Mutating a minibinder against Sjogrens syndrome scleroderma autoantigen 1

Our target is Sjogrens syndrome scleroderma autoantigen 1, from a Nitrososphaeria archaeon.

Target sequence: MSEDNYMKRMTDALRSGAKMLSEHCPICGSPIFEIKEELWCLRCNKRIVKVRSDEEVGSALSVYTLMNTASIIAVKIEELTILLSRAVEVDEVRKLSEALEVLLKTLEQTLKVRKLLKEEN

Starting binder sequence: NRVVELPDGTLIARLRKPGLPANLQENPAEKDDEELAEIVAAAMRRAYGLPPDTPVYPPRRRQ

The two are predicted to dock like this:
């Protein structure tokens, strides 16, 4: 009843121009598909990031974690900026400005660390 | 070999160096679903080292 139709996803991908690679999913063993420069296991329905060695798995995890952190920080900066644009009380303006300063510093550090990790590989 | 799964479901893994791509031969957009399913099944058999006519679909459960 809840059986997953992964074969349909794979055949639909082929019809749409995806490349079926000779490499296979490290979890389920099904063929990996390249779709718009991304690698996918369509049986697990998961995106795959390929690395050259087992040591690079840890570095790649850190890069992806930092990408997510940077995205969250950017959304918070936008939200606080909107609040700042509407604020008129001096105390509220000060609190929002201080929070924005911290978020901007955190974002800068996150991007610096991410860049360093990508350059080592 | 080592595999890491991120919270969003993305897998980070070392894959073997690519061999030759699975051979589609012709226009996949013109093939029906059964023909494409057999192309995928043949690729799975090669990846698993299975004989050419081995079923590779999971058995259907009756519940």
């Amino acid at each position: 009843m809840s059986e997953d139709n992964y074969m349909k996803r794979m055949t639909d991908a082929l019809r749409s121009g995806a490349k079926m690679l000779s490499e296979h999913c490290p979890i389920c063993g099904s063929p990996i598909f390249e779709i718009k420069e991304e690698l996918w296991c369509l049986r697990c329905n998961k995106r795959i990031v390929k690395v050259r060695s087992d040591e690079e798995v840890g570095s790649a995890l850190s890069v992806y974690t930092l990408m997510n952190t940077a995205s969250i920080i950017a959304v918070k900066i936008e939200e606080l900026t909107i609040l700042l644009s509407r604020a008129v009380e001096v105390d509220e303006v000060r609190k929002l400005s201080e929070a924005l300063e911290v978020l901007l510093k955190t974002l800068e550090q996150t991007l610096k660390v991410r860049k360093l990790l990508k350059e080592e590989n | 070999n080592r595999v890491v799964e991120l919270p969003d479901g993305t897998l980070i893994a070392r894959l073997r160096k690519p061999g030759l791509p699975a051979n589609l031969q012709e226009n996949p957009a013109e093939k029906d679903d059964e023909e494409l399913a057999e192309i995928v099944a043949a690729a799975m058999r090669r990846a698993y080292g299975l004989p050419p006519d081995t079923p590779v679909y999971p058995p259907r459960r009756r519940q």

Every structure and outcome here is a computed prediction, with nothing measured in a lab.

Round 1. A37S/Y48D/R61V likely leaves binding neither tighter nor looser than in the starting design, our first baseline. The binder's Y48 lies against target G29 and hydrogen-bonds to the backbone there and at C28; aspartate gives that up. Serine at 37 only grazes target M7, where alanine packed, and valine at 61 drops a faint touch on target E3. These contacts seem dispensable, though a new one between binder M44 and target R43 may compensate. We keep the starting design.

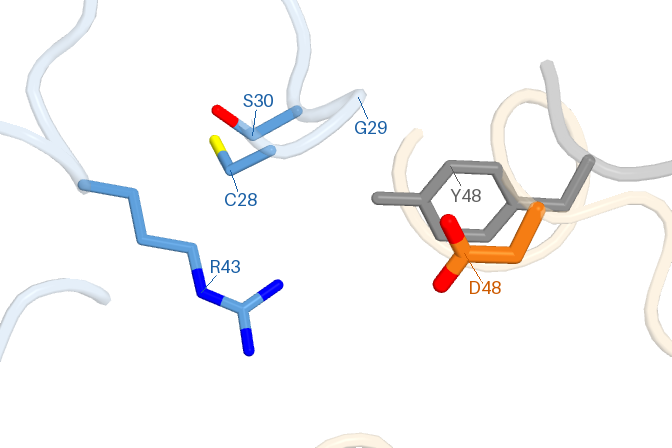
Y48D near target C28, G29 and R43, with the old side chain gray, the new one orange and target residues blue. Each close-up shows one of several predicted models, with close polar atoms joined by dashes; the discussion ignores those that don't recur across predictions.

Round 2. With L6A/L11K/K31A, the binder's predicted hold loosens, and it has no reliable placement on the target. In the baseline, binder L6 rests on target L61 and Y64, while binder L11 pairs its backbone with a target strand and packs against I27, K46 and I48. Shrinking one leucine and charging the other plausibly spoils that packing. Binder K31 bonds to target R15 through its backbone, which alanine retains.

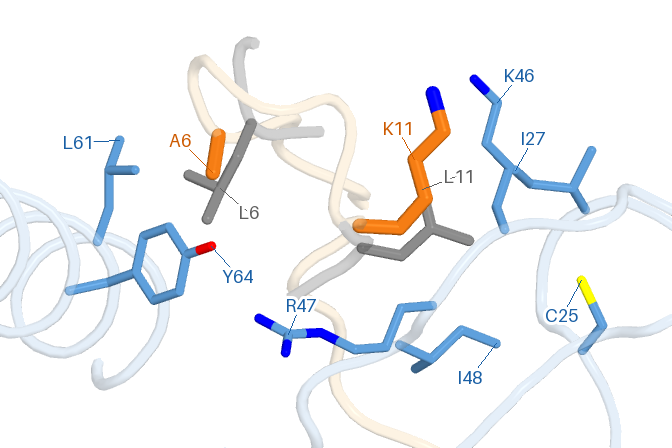
L11K and L6A beside target I27, I48, L61 and Y64.

Round 3. R2W/A13F/P59Y is a probable impairment, with no convincing docked structure. Binder A13 normally sits against target P26, its backbone hydrogen-bonded to target V49 and V51, so phenylalanine may crowd the paired strands. Tryptophan could also disturb R2's place on target D54 and V57. Binder P59 has no stable contact to lose.

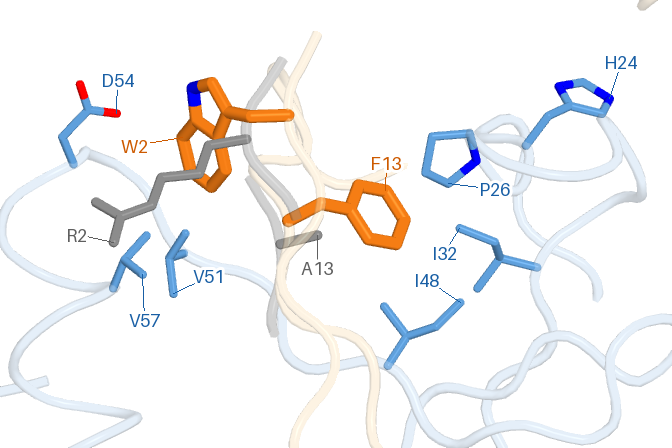
A13F and R2W near target P26, V51, D54 and V57.

Round 4. Here is the call for R2W/A13I/A22P: predicted binding is down. The placement is again uncertain. Branched isoleucine may fit poorly beside target P26, but R2W recurs too, so we cannot separate them. Proline at 22 could also disturb the binder's first helix.

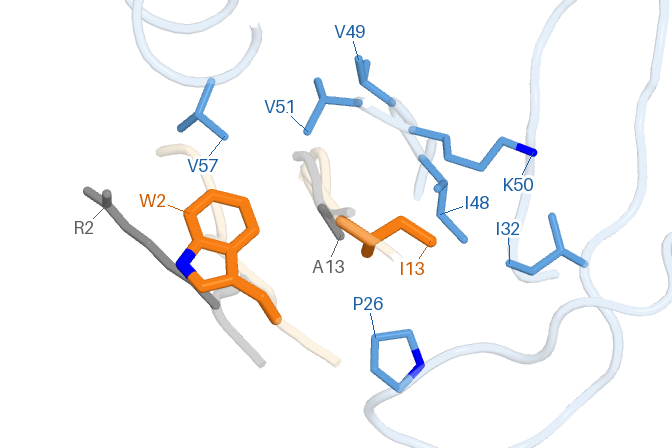
A13I and R2W near target P26, V49, V51 and V57.

Round 5. The I12S/K31R/Y48S variant is predicted to underperform the baseline, and its contacts cannot be trusted. Binder I12 ordinarily covers V57, A60 and L61 on a target helix, a greasy patch ill suited to small, polar serine. Since round 1 tolerates losing Y48, I12S is a reasonable suspect, though it is not tested alone.

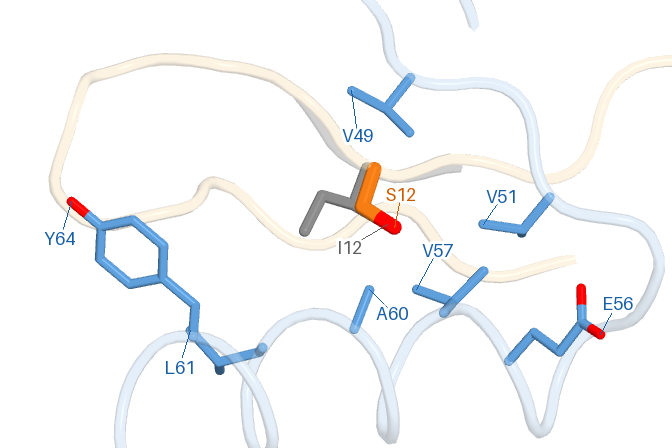
I12S beside target V57, A60 and L61.

Round 6. Think of D32Q/Y48H/R60H as an expected downgrade to binding. No dependable complex emerges, and the old contacts do not explain why: binder D32 only brushes target R15, binder R60 has no steady partner, and Y48 has been replaced before without evident cost.

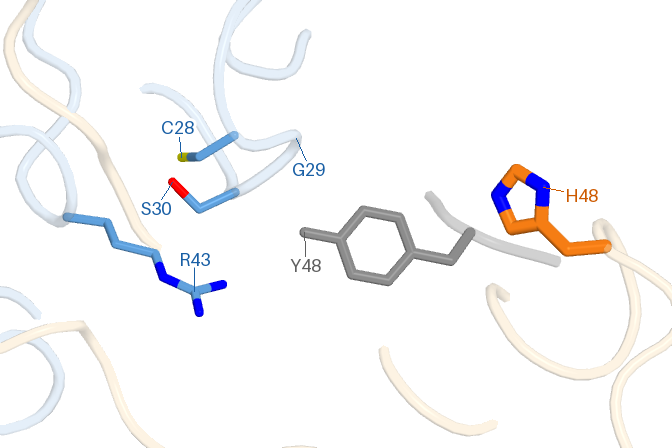
Y48H, laid onto the baseline's pose, near target C28, G29 and R43.

Round 7. R2P/T10V/L36I likely makes a looser binder, with no clear position on the target. In the baseline, binder R2 meets target D54 and V57, T10 meets target R47, and L36 meets target T11, L14 and R15. Isoleucine's branching might sit awkwardly in the binder's second helix, but any of the three mutations could contribute.

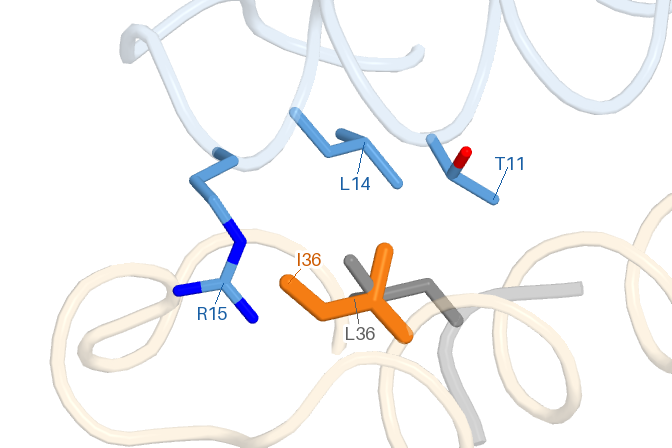
L36I beside target T11, L14 and R15.

Round 8. With I12K/L15A/K17R, the modelled grip weakens and the docking becomes uncertain. Binder L15 nestles among target E23, P26, I32, I48 and K50, a space alanine probably cannot fill. Lysine at 12 brings charge to the hydrophobic patch from round 5. K17R conservatively changes a residue that just skims target E23.

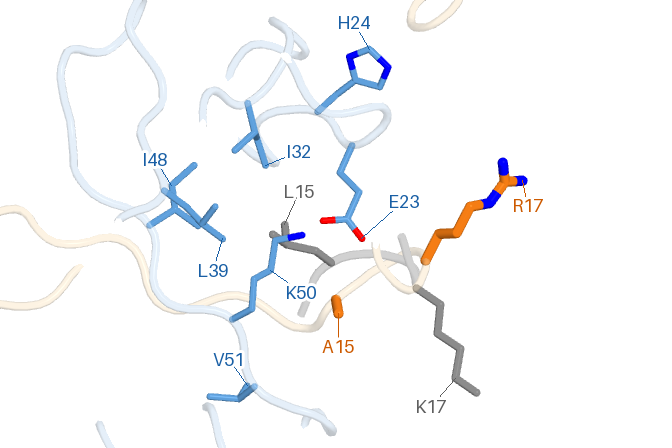
L15A and K17R near target E23, I32, I48 and K50.

Round 9. For R2K/I12W/A13I, the verdict is probable impairment, again without a trustworthy complex. Tryptophan keeps binder position 12 hydrophobic but is much bulkier, and position 13 grows beside it. Together they may overcrowd the strand where it meets target A60 and P26. The starting design remains our baseline.

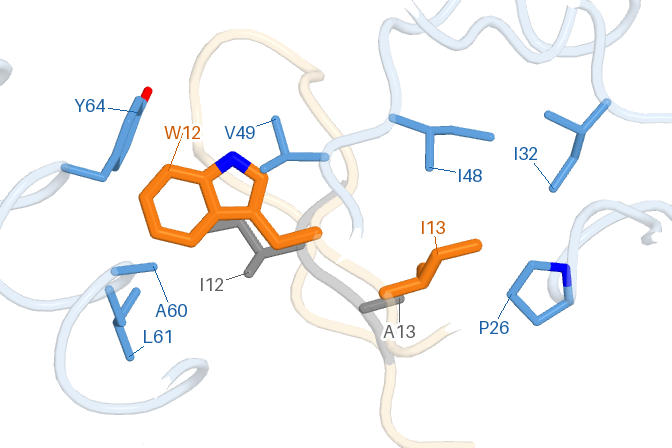
A13I and I12W near target P26, V49, A60 and L61.

Round 10. The call for R2P/P18G/L36E is that predicted binding is up, by a large margin. The binder shifts on the target. Where P18 hardly reached target S22, G18 forms a backbone hydrogen bond, and binder R16 gains another with target H24. Glycine's flexibility and free backbone NH may let this loop settle. Binder E36 keeps leucine's contact with target T11, while binder I39 takes over the packing on L14 and R15. Binder P2 still touches target D54, although P28 and K31 lose their target contacts. No mutation earns the credit alone, and all three enter the new baseline.

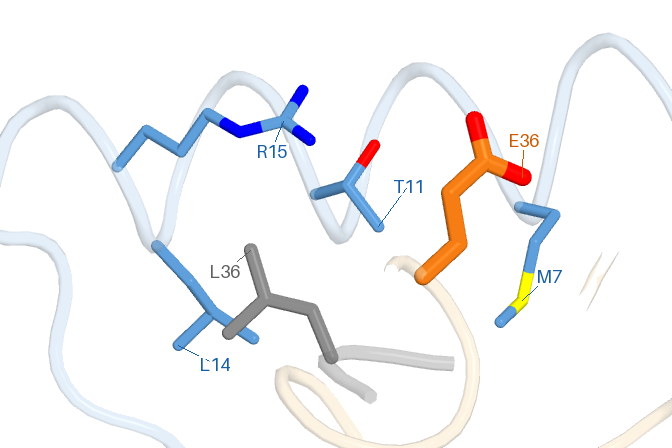
L36E near target M7, T11, L14 and R15.

Round 11. The R14M/A43L/Y48W variant falls far below the baseline in computed binding, with no credible placement. Methionine cannot keep binder R14's salt bridge to target D54. Binder A43 now lies against target L14 and M20, where leucine may be too large. Binder Y48 now touches target S22 and hydrogen-bonds to H24, so it may matter more than it did in round 1.

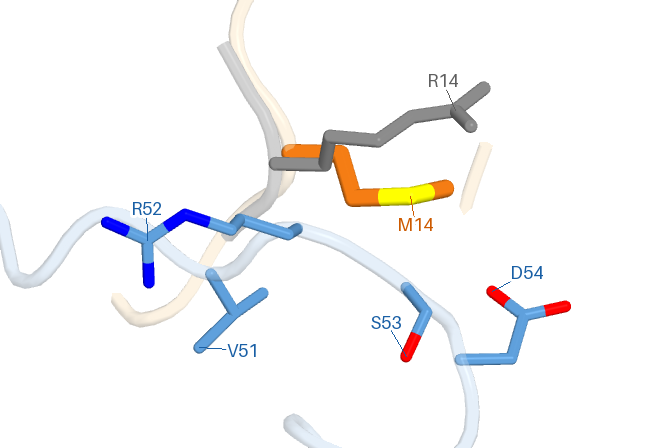
R14M beside target R52, S53 and D54.

Round 12. Think of N27L/K31H/I39L as a predicted upgrade. Binder positions 27 and 31 have no lasting contacts beforehand; now L27 lies on target E3, Y6 and M7, and H31 also reaches M7. The binder's unchanged L24 picks up target Y6, M10 and M20, while position 39 keeps target L14 and trades R15 for T11. Better coverage of this helix's nonpolar face probably explains the gain. All three mutations join the baseline.

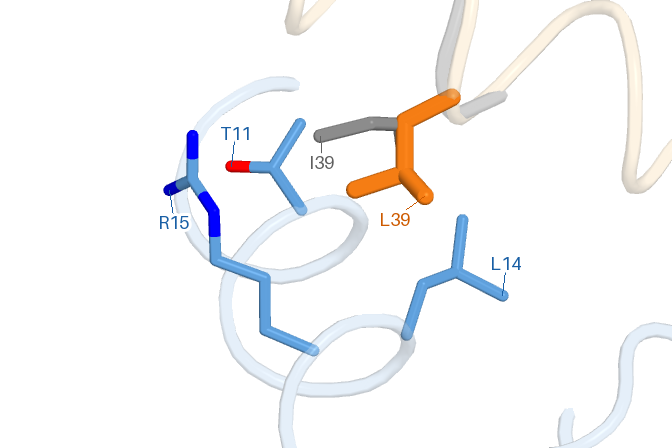
I39L beside target T11, L14 and R15.

Round 13. T10D/K17H/L39Y likely makes a far looser binder. Yet D10 adds a salt bridge to target R47, and H17 a hydrogen bond to target S22. Y39 keeps target L14 but exchanges T11 for R15, and binder P21 and L24 lose target P31 and Y6, respectively. The bulky tyrosine may unsettle the helical packing, though the contacts hardly explain so large a drop.

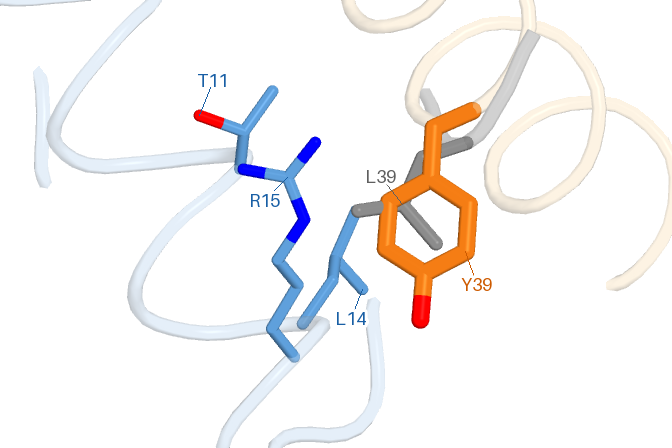
L39Y beside target T11, L14 and R15.

Round 14. With E5D/L27H/L39Y, the hold is expected to loosen. Binder D5 preserves the salt bridge to target K46, but the more polar H27 loses leucine's contacts with target E3, Y6 and M7. Y39 again gives up target T11, and binder L24 again leaves target Y6. That repetition casts suspicion on L39Y without isolating it.

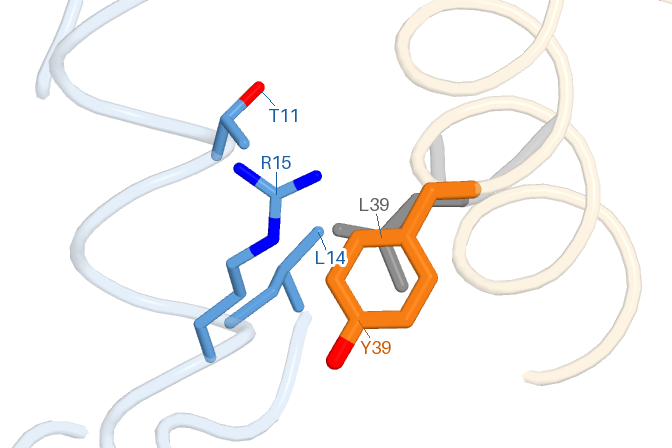
L39Y with target T11, L14 and R15.

Round 15. P7S/D32E/P55Q is a probable wash. Serine at 7 turns a glancing touch on target Y64 into a hydrogen bond, which may gain little over bonding to water. Binder positions 32 and 55 make no steady contact before or after. The baseline stands.

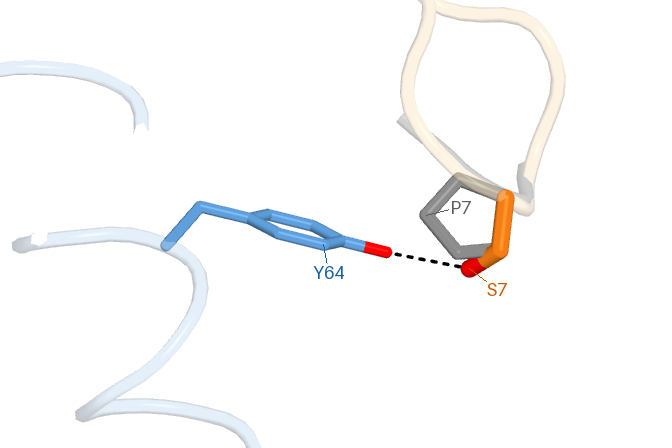
P7S beside target Y64.

Round 16. Here is the call for A13K/R14W/L24K: predicted binding is sharply down, and no reliable arrangement emerges. Binder L24 sits among target Y6, M10, M20 and P31, presumably a poor home for lysine's charge. Position 13 again grows beside target P26, and tryptophan replaces an arginine resting on target S53. Any of these could hurt.

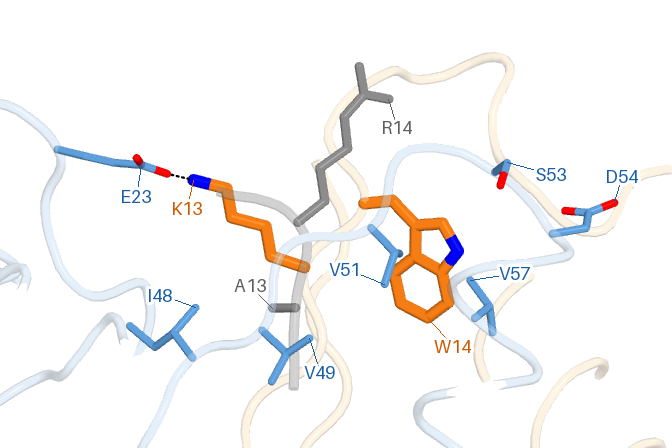
A13K and R14W near target V49, V51, S53 and D54.

The best design overall comes from round 12. It carries R2P/P18G/N27L/K31H/L36E/I39L, has a confidently modelled interface, and is predicted to bind far better than the start.

Final sequence: NPVVELPDGTLIARLRKGGLPANLQELPAEHDDEEEAELVAAAMRRAYGLPPDTPVYPPRRRQ

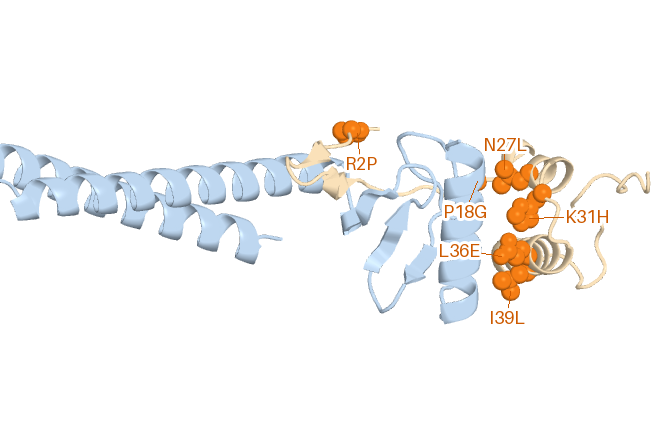
The final complex, with the target pale blue, the binder pale orange and side chains that differ from the start as orange spheres.

So what does this target want? Because the mutations come in groups, each preference is an inference. The predictions favor a binder strand whose L11 and A13 pair with the backbone of target R47, V49 and V51, with a small side chain at 13 and aliphatic ones at 6, 11, 12 and 15. They favor a following loop, with glycine at 18, that bonds to the backbone of target S22 and H24. They also favor binder leucines at 24, 27 and 39, with H31 nearby, covering target Y6, M7, M10, L14 and M20. Around that core, binder E5 and E36 pair with target K46 and R15, and binder Y48 hydrogen-bonds to target H24.

The predictions disfavor extra bulk at binder positions 12, 13 and 39, shortening its packing leucines, and polar or charged side chains at 11, 12, 24 and 27. An added hydrogen bond or salt bridge is not enough, by itself, to expect tighter binding.